# A nanobody interface on TusB/DsrH: side-chain preferences across the CDRs

## The target face and the starting binder

An exposed tyrosine on a helix sits at the center of this site, with a helical arginine on one side and a mixed patch of leucines and charged residues around it. The target was the sulfur relay protein TusB/DsrH from *Spongiibacter*, possibly a single domain of it. Proteins of this family take part in sulfur transfer in bacteria. The binder was a nanobody, numbered here sequentially along its chain.

Target sequence: MTLHILQTRQSLQRALPAIAAEDCLLLLADACYLALSDTLPKSHSVYALTDDAILRGITLPDTISGIDMAEFVELSGQHTHSASW

Starting binder sequence: QVQLQESGGGLVQAGGSLRLSCAASGYTSGIDIMGWYRQAPGKEREFVAAIDYDGDTYYADSVKGRFTISRDNAKNTVYLQMNSLKPEDTAVYYCAAEESGEGTRIYWGQGTQVTVSS

Computed backbone of the complex, before any changes:
């Protein structure tokens, strides 16, 4: 079970071939703009760092869970692997 | 330091159109994301639209289908075409930009007033 950390809008396309059925996505920085598009896989859990979304004025849809830095650390510890893209 | 110069605001009747422009200067690493935000009196600043260097666009639901964002990369200028304007679109519109490789800082323009009369 891998947590895929996306740091740019382009990170999603690089990560897609490596996303397994039980994996999760985390949106950081300007990857948070992906919350406004239909490009995210709907079958996987998606998280976003709330501070990065707030900085950009992005209202996260109900399908994306906003988390803070402490929750990010906890989420990383709950996954066997993390990959940054 | 990045500087943003907005223009194109004004007074227009409901159903009308306006085009906003914003030119960026003073950047050192290039400008990746450019966009527009707005703030009505007594409300928080809200996201309107953004466009990245590759031309990918992002819109708030409230403006989809009525507003179109575009950019001229050679001039680092972003445009917002606002059609079918409603009184609810009345706000100060702010240009915003993020430098390439910078994820924690947004630069802001001074704002331009858009007023839509009924």
């Amino acid at each position: 079970m891998t947590l895929h950390i996306l740091q740019t809008r382009q990170s999603l396309q690089r990560a897609l071939p490596a996303i397994a059925a039980e994996d999760c996505l985390l949106l950081l920085a300007d990857a948070c703009y992906l919350a406004l598009s239909d490009t995210l896989p709907k079958s996987h859990s998606v998280y976003a760092l709330t501070d990065d979304a707030i900085l950009r004025g992005i209202t996260l849809p109900d399908t994306i869970s906003g988390i803070d830095m402490a929750e990010f650390v906890e989420l990383s510890g709950q996954h066997t692997h993390s990959a940054s893209w | 330091q990045v500087q943003l110069q907005e223009s194109g605001g004004g007074l227009v009747q409901a159903g009308g159109s306006l085009r906003l422009s914003c030119a960026a200067s003073g950047y050192t690493s290039g400008i990746d994301i450019m966009g527009w935000y707005r703030q009505a009196p007594g409300k928080e600043r809200e996201f309107v639209a953004a466009i990245d260097y590759d031309g990918d666009t992002y819109y708030a639901d409230s403006v989809k289908g009525r507003f179109t964002i575009s950019r001229d990369n050679a001039k680092n200028t972003v445009y917002l075409q606002m059609n079918s304007l409603k009184p609810e679109d009345t706000a100060v519109y702010y240009c915003a930009a993020e430098e390439s490789g910078e994820g924690t800082r947004i630069y802001w323009g001074q704002g331009t007033q858009v007023t839509v009369s009924s």

The central tyrosine is the target's Y33, and the neighboring arginine is R9. In the starting model, binder residues I33, Y37, F47, A50 and Y58 all touched Y33. D32 (CDR1) and D52 (CDR2) of the binder formed salt bridges with R9. In CDR3, E98 paired with the target's R56, although it also lay near the acidic D30, and I106 rested on L55 and R56.

All structures and binding outcomes in this document were computed; none was measured.

## The CDR2 turn and the CDR3 loop

When D54T/G103R was modeled, the complex with the target was predicted to be stabilized, and the double mutant became the template. In CDR2, D54 had hydrogen-bonded to the target's Q10, whereas T54 only grazed it. In CDR3, G103 had offered just a backbone hydrogen bond to R56. R103 kept that bond and added a salt bridge with the target's D52, plus contact with A29. The new charge pair is a plausible source of the gain, but the two substitutions were not separated.

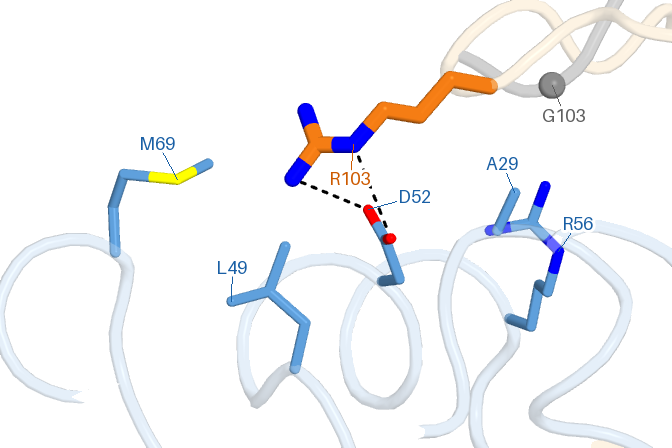
Close-up of G103R near target residues A29, L49, D52, R56 and M69, with the old side chain in gray, the new one in orange and the target in blue. The close-ups each come from a single predicted structure, whose polar contacts are dashed; the text follows the consensus of the predictions, so the two can differ.

## The middle of CDR2

With Y58S on the binder, predicted affinity decreased greatly relative to the template, which was retained. Y58 had lain across the target's R9, Y33, L36 and S37. S58 could not be placed reliably, so its contacts cannot be read. Serine is small and has no ring, and the likely cost was the broad surface that tyrosine had supplied.

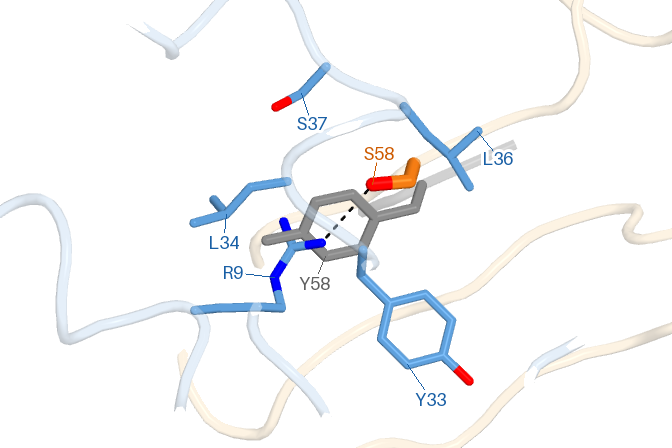
Close-up of Y58S, with target residues R9, Y33, L34, L36 and S37 drawn.

Relative to the template, Y53F seemed to leave predicted complex formation unaffected, and it was not carried forward. Y53 had only brushed the target's Q10, and F53 did the same. The tyrosine hydroxyl probably contributed little here.

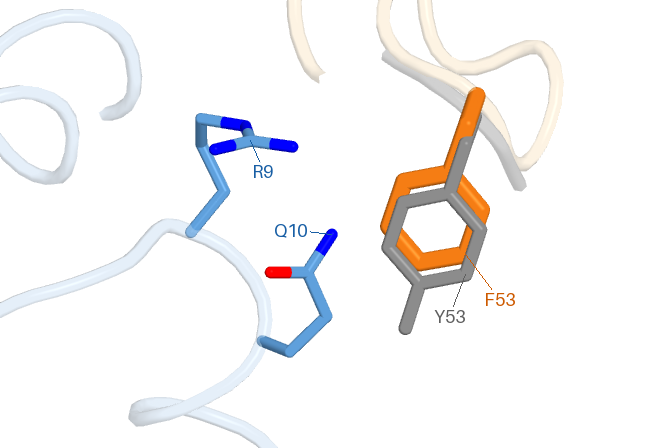
Close-up of Y53F, with target residues R9 and Q10 drawn.

Effect of Y58V on predicted affinity: strongly detrimental. The template kept Y58. V58 still touched the target's Y33 and L36 but no longer reached R9 or S37, and a new hydrogen bond from the binder's D52 to Q10 did not compensate. Valine is hydrophobic but smaller than tyrosine and not aromatic, which suggests that greasy character alone was not enough at this position.

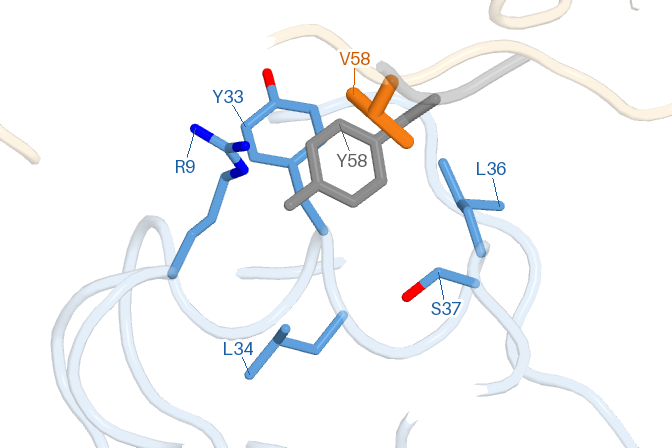
Close-up of Y58V, with target residues R9, Y33, L34, L36 and S37 drawn.

## Charged positions in CDR1 and CDR3

As a result of D32N/R103I, predicted affinity decreased greatly, and the template stood. D32 had been near the target's D30, an unfavorable pairing of like charges, while R103 had held the salt bridge with the target's D52. Neither replacement could be placed with confidence. Isoleucine cannot form that salt bridge, so its loss may have mattered, but the pair of substitutions leaves the blame undivided.

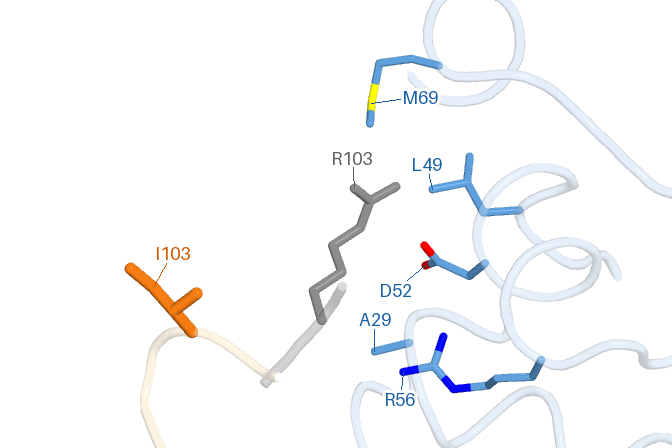
Close-up of R103I, laid onto the earlier design's pose, with target residues A29, L49, D52, R56 and M69 drawn.

## The far end of CDR2

When D56Y was modeled, the complex was predicted to be stabilized, and Y56 entered the template. D56 had made no lasting contact with the target. Y56 lay against R9, and the adjacent T54 now hydrogen-bonded to R9 as well. In exchange, Y58 moved off R9 and E98 lost a hydrogen bond to Y33. The likeliest reason for the gain is that a large aromatic side chain gave R9 a surface to rest on.

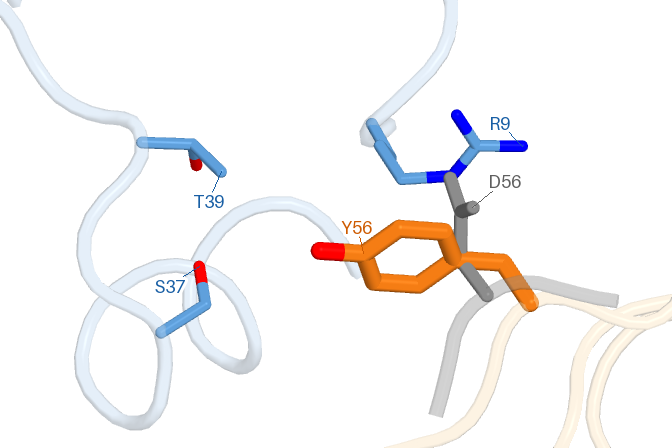
Close-up of D56Y, with target residues R9, S37 and T39 drawn.

With Y53Q/Y56Q on the binder, predicted affinity decreased greatly relative to the template, and both tyrosines stayed. Neither glutamine held a lasting contact. T54 lost its hydrogen bond to R9, while the binder's D32 regained a salt bridge with R9, and I33 and D52 moved against it. These new contacts did not offset the loss. Glutamine is polar but has no ring to set against R9, a possible reason at position 56. The double mutant alone could not show which substitution did the harm.

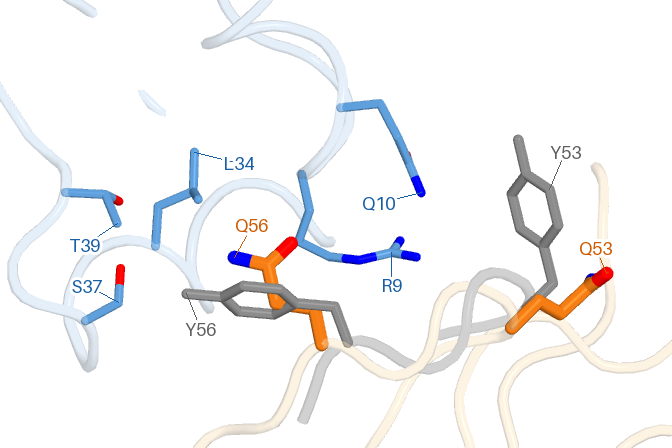
Close-up of Y56Q and Y53Q, with target residues R9, Q10, L34, S37 and T39 drawn.

## CDR3 against the helices, with CDR2 alongside

Relative to the template, I106M seemed to leave predicted complex formation unaffected, so I106 was kept. I106 had touched the target's L55 and R56. M106 kept L55 but left R56, while E98 regained its hydrogen bond to Y33. Both side chains are hydrophobic and of similar size, which fits the even result.

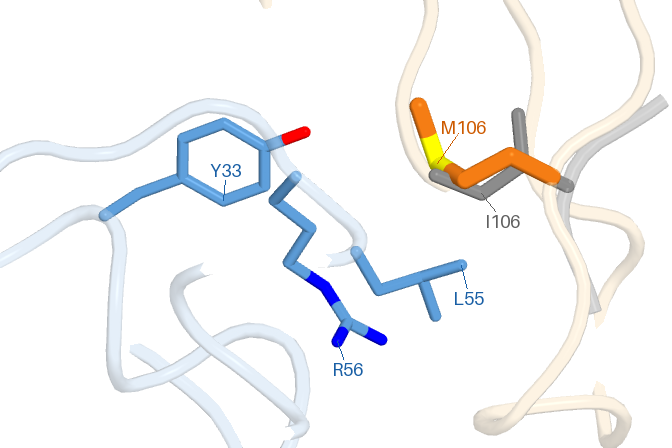
Close-up of I106M, with target residues Y33, L55 and R56 drawn.

Effect of Y53Q on predicted affinity: none expected. The template was unchanged. Q53 gave up the faint contact with Q10 at no visible cost. Because this substitution was neutral alone, the earlier loss with Y53Q/Y56Q points to Y56Q, or to the two acting together.

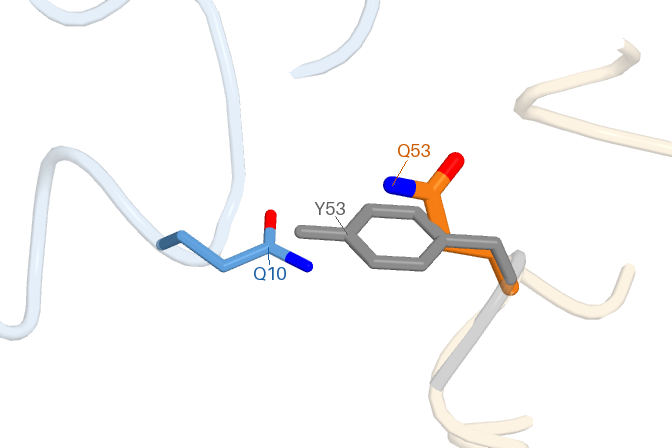
Close-up of Y53Q, with target residue Q10 drawn.

As a result of E98D, predicted affinity increased, and D98 joined the template. Like E98, D98 formed a salt bridge with the target's R56 and stayed near D30, now in direct contact with it. Elsewhere in CDR3, the backbone of E102 hydrogen-bonded to R56 and R103 engaged the target's D52, while I106 drew away from R56. Aspartate carries the same charge on a shorter side chain, and that length may have suited the loop better. The closeness to D30 remained an apparent liability.

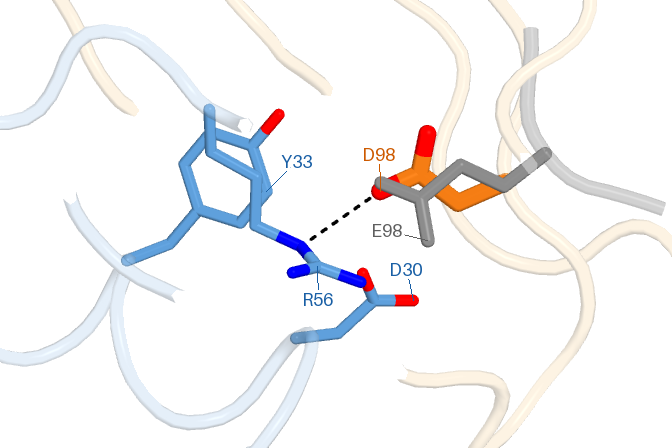
Close-up of E98D, with target residues D30, Y33 and R56 drawn.

When Y53A was modeled, the complex was predicted to be unaffected, and Y53 was retained. A53 lost the light touch on Q10 and nothing else of note. Even removing most of the side chain had no predicted cost, in keeping with a residue at the margin of the interface.

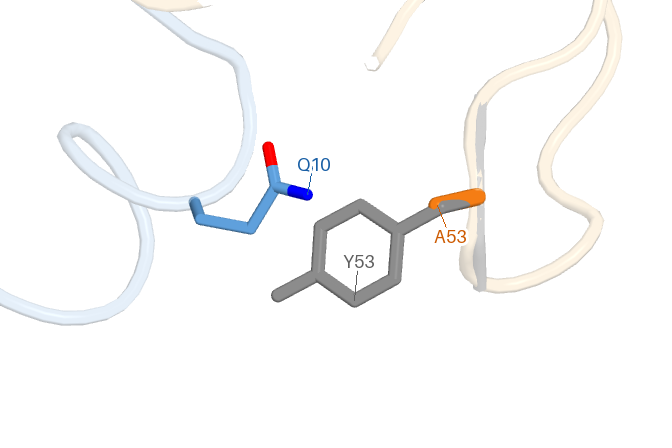
Close-up of Y53A, with target residue Q10 drawn.

With Y58F on the binder, predicted affinity decreased greatly relative to the template, and Y58 remained. F58 kept its contacts with the target's Y33 and L36 and gained R9, but lost S37. R103 also moved off A29. The substitution removes only a hydroxyl, so that polar group probably mattered, yet no hydrogen bond had been seen from it. The contacts do not account for so large a drop.

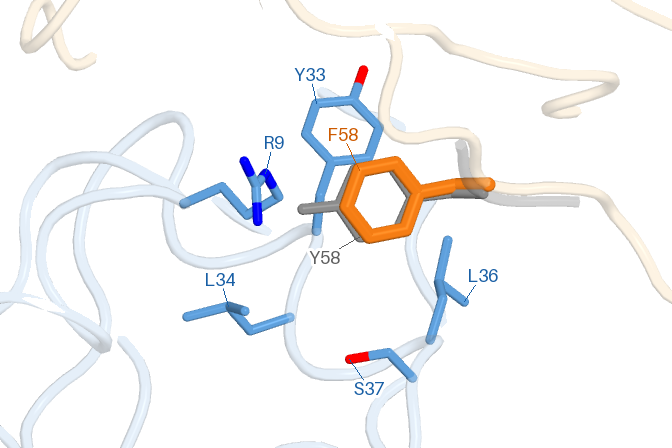
Close-up of Y58F, with target residues R9, Y33, L34, L36 and S37 drawn.

Relative to the template, G101V seemed to disfavor predicted complex formation strongly, and G101 was kept. The glycine had lightly touched the target's Q7, T8 and A29; V101 held none of them. R103 exchanged its salt bridge with the target's D52 for one with D30, and the backbone bond from E102 to R56 disappeared. Valine's added bulk may have disturbed the CDR3 loop.

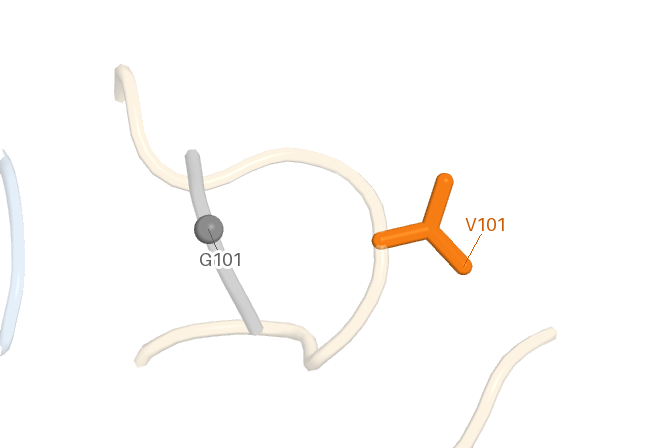
Close-up of G101V, with the old binder laid onto the new pose and no target residue close enough to be drawn.

## CDR2 from base to tip

Effect of A50I on predicted affinity: strongly detrimental. The template kept A50, which had rested against the target's Y33. I50 could not be placed reliably. Isoleucine is considerably larger than alanine, and crowding beside Y33 is a reasonable inference.

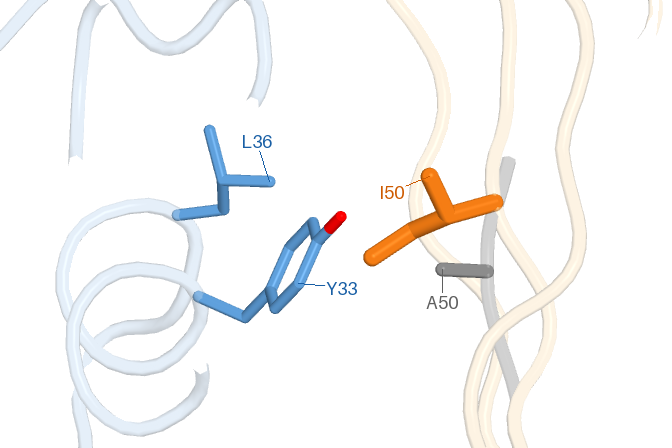
Close-up of A50I, with target residues Y33 and L36 drawn.

As a result of Y53P, predicted affinity held, and the template was unchanged. P53 made no lasting contact. D98 lost its contact with D30 and E102 its backbone bond to R56, but neither change altered the predicted outcome, and the contacts do not explain why.

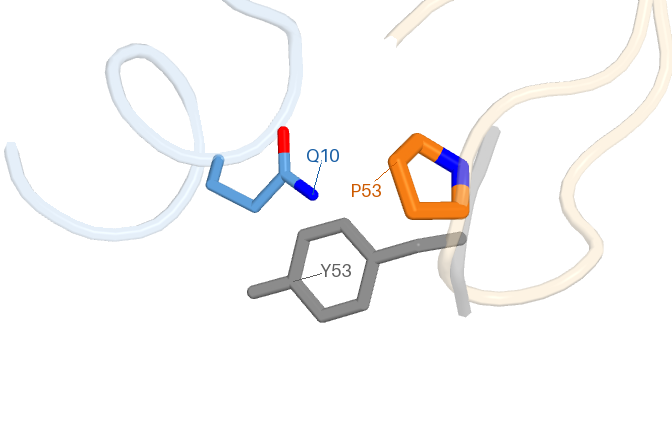
Close-up of Y53P, with target residue Q10 drawn.

When Y56V was modeled, the complex was predicted to be strongly destabilized, and Y56 stayed. V56 no longer reached R9, and T54 lost its hydrogen bond there. The binder's D32 formed a salt bridge with R9 and a hydrogen bond to Q10, yet this did not rescue the mutant. Valine, like glutamine, lacks the aromatic ring, which again is the likeliest shortfall.

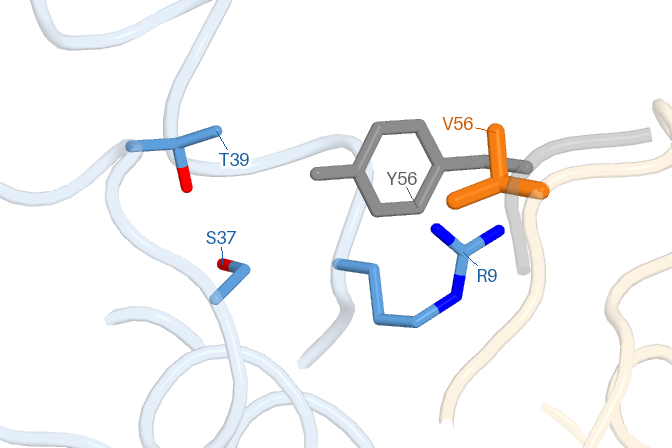
Close-up of Y56V, with target residues R9, S37 and T39 drawn.

## The final interface

The best design carried D54T, G103R, D56Y and E98D, and its predicted affinity was far better than that of the starting binder.

Final binder sequence: QVQLQESGGGLVQAGGSLRLSCAASGYTSGIDIMGWYRQAPGKEREFVAAIDYTGYTYYADSVKGRFTISRDNAKNTVYLQMNSLKPEDTAVYYCAADESGERTRIYWGQGTQVTVSS

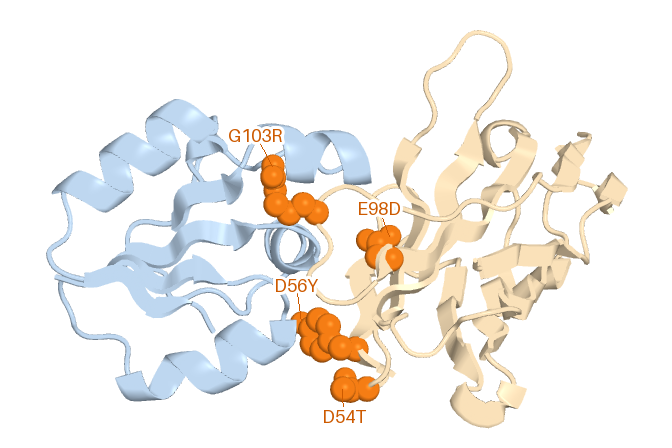
The whole final complex, with the target in pale blue, the binder in pale orange and the side chains that differ from the start as orange spheres.

## What this target wants from a binder

The predictions favored a binder that covers the target's Y33 and R9 with tyrosines from CDR2. Position 58 needed tyrosine itself: serine, valine and phenylalanine all lost heavily, so both ring and hydroxyl seem to count. Position 56 favored tyrosine beside R9; aspartate was weaker, valine failed, and glutamine failed in a double mutant.

Small residues were favored at positions 50 and 101, though only isoleucine and valine, respectively, were tried against them. In CDR3, a short acid at 98 suited the target's R56, despite the nearby D30. Arginine at 103 offered a partner for the target's D52, but its value was never isolated from changes at 54 or 32. Position 106 accepted isoleucine or methionine.

Position 53 was permissive: phenylalanine, glutamine, alanine and proline all matched tyrosine, so it is a poor place to seek affinity but a convenient one to adjust other properties. Y37 and F47 also touched Y33 throughout the final model, but they were never varied, so their importance remains open.

The main things to avoid were bulk at 50 or 101 and the loss of either CDR2 tyrosine at 56 or 58. New salt bridges to R9 did not make up for a missing Y56.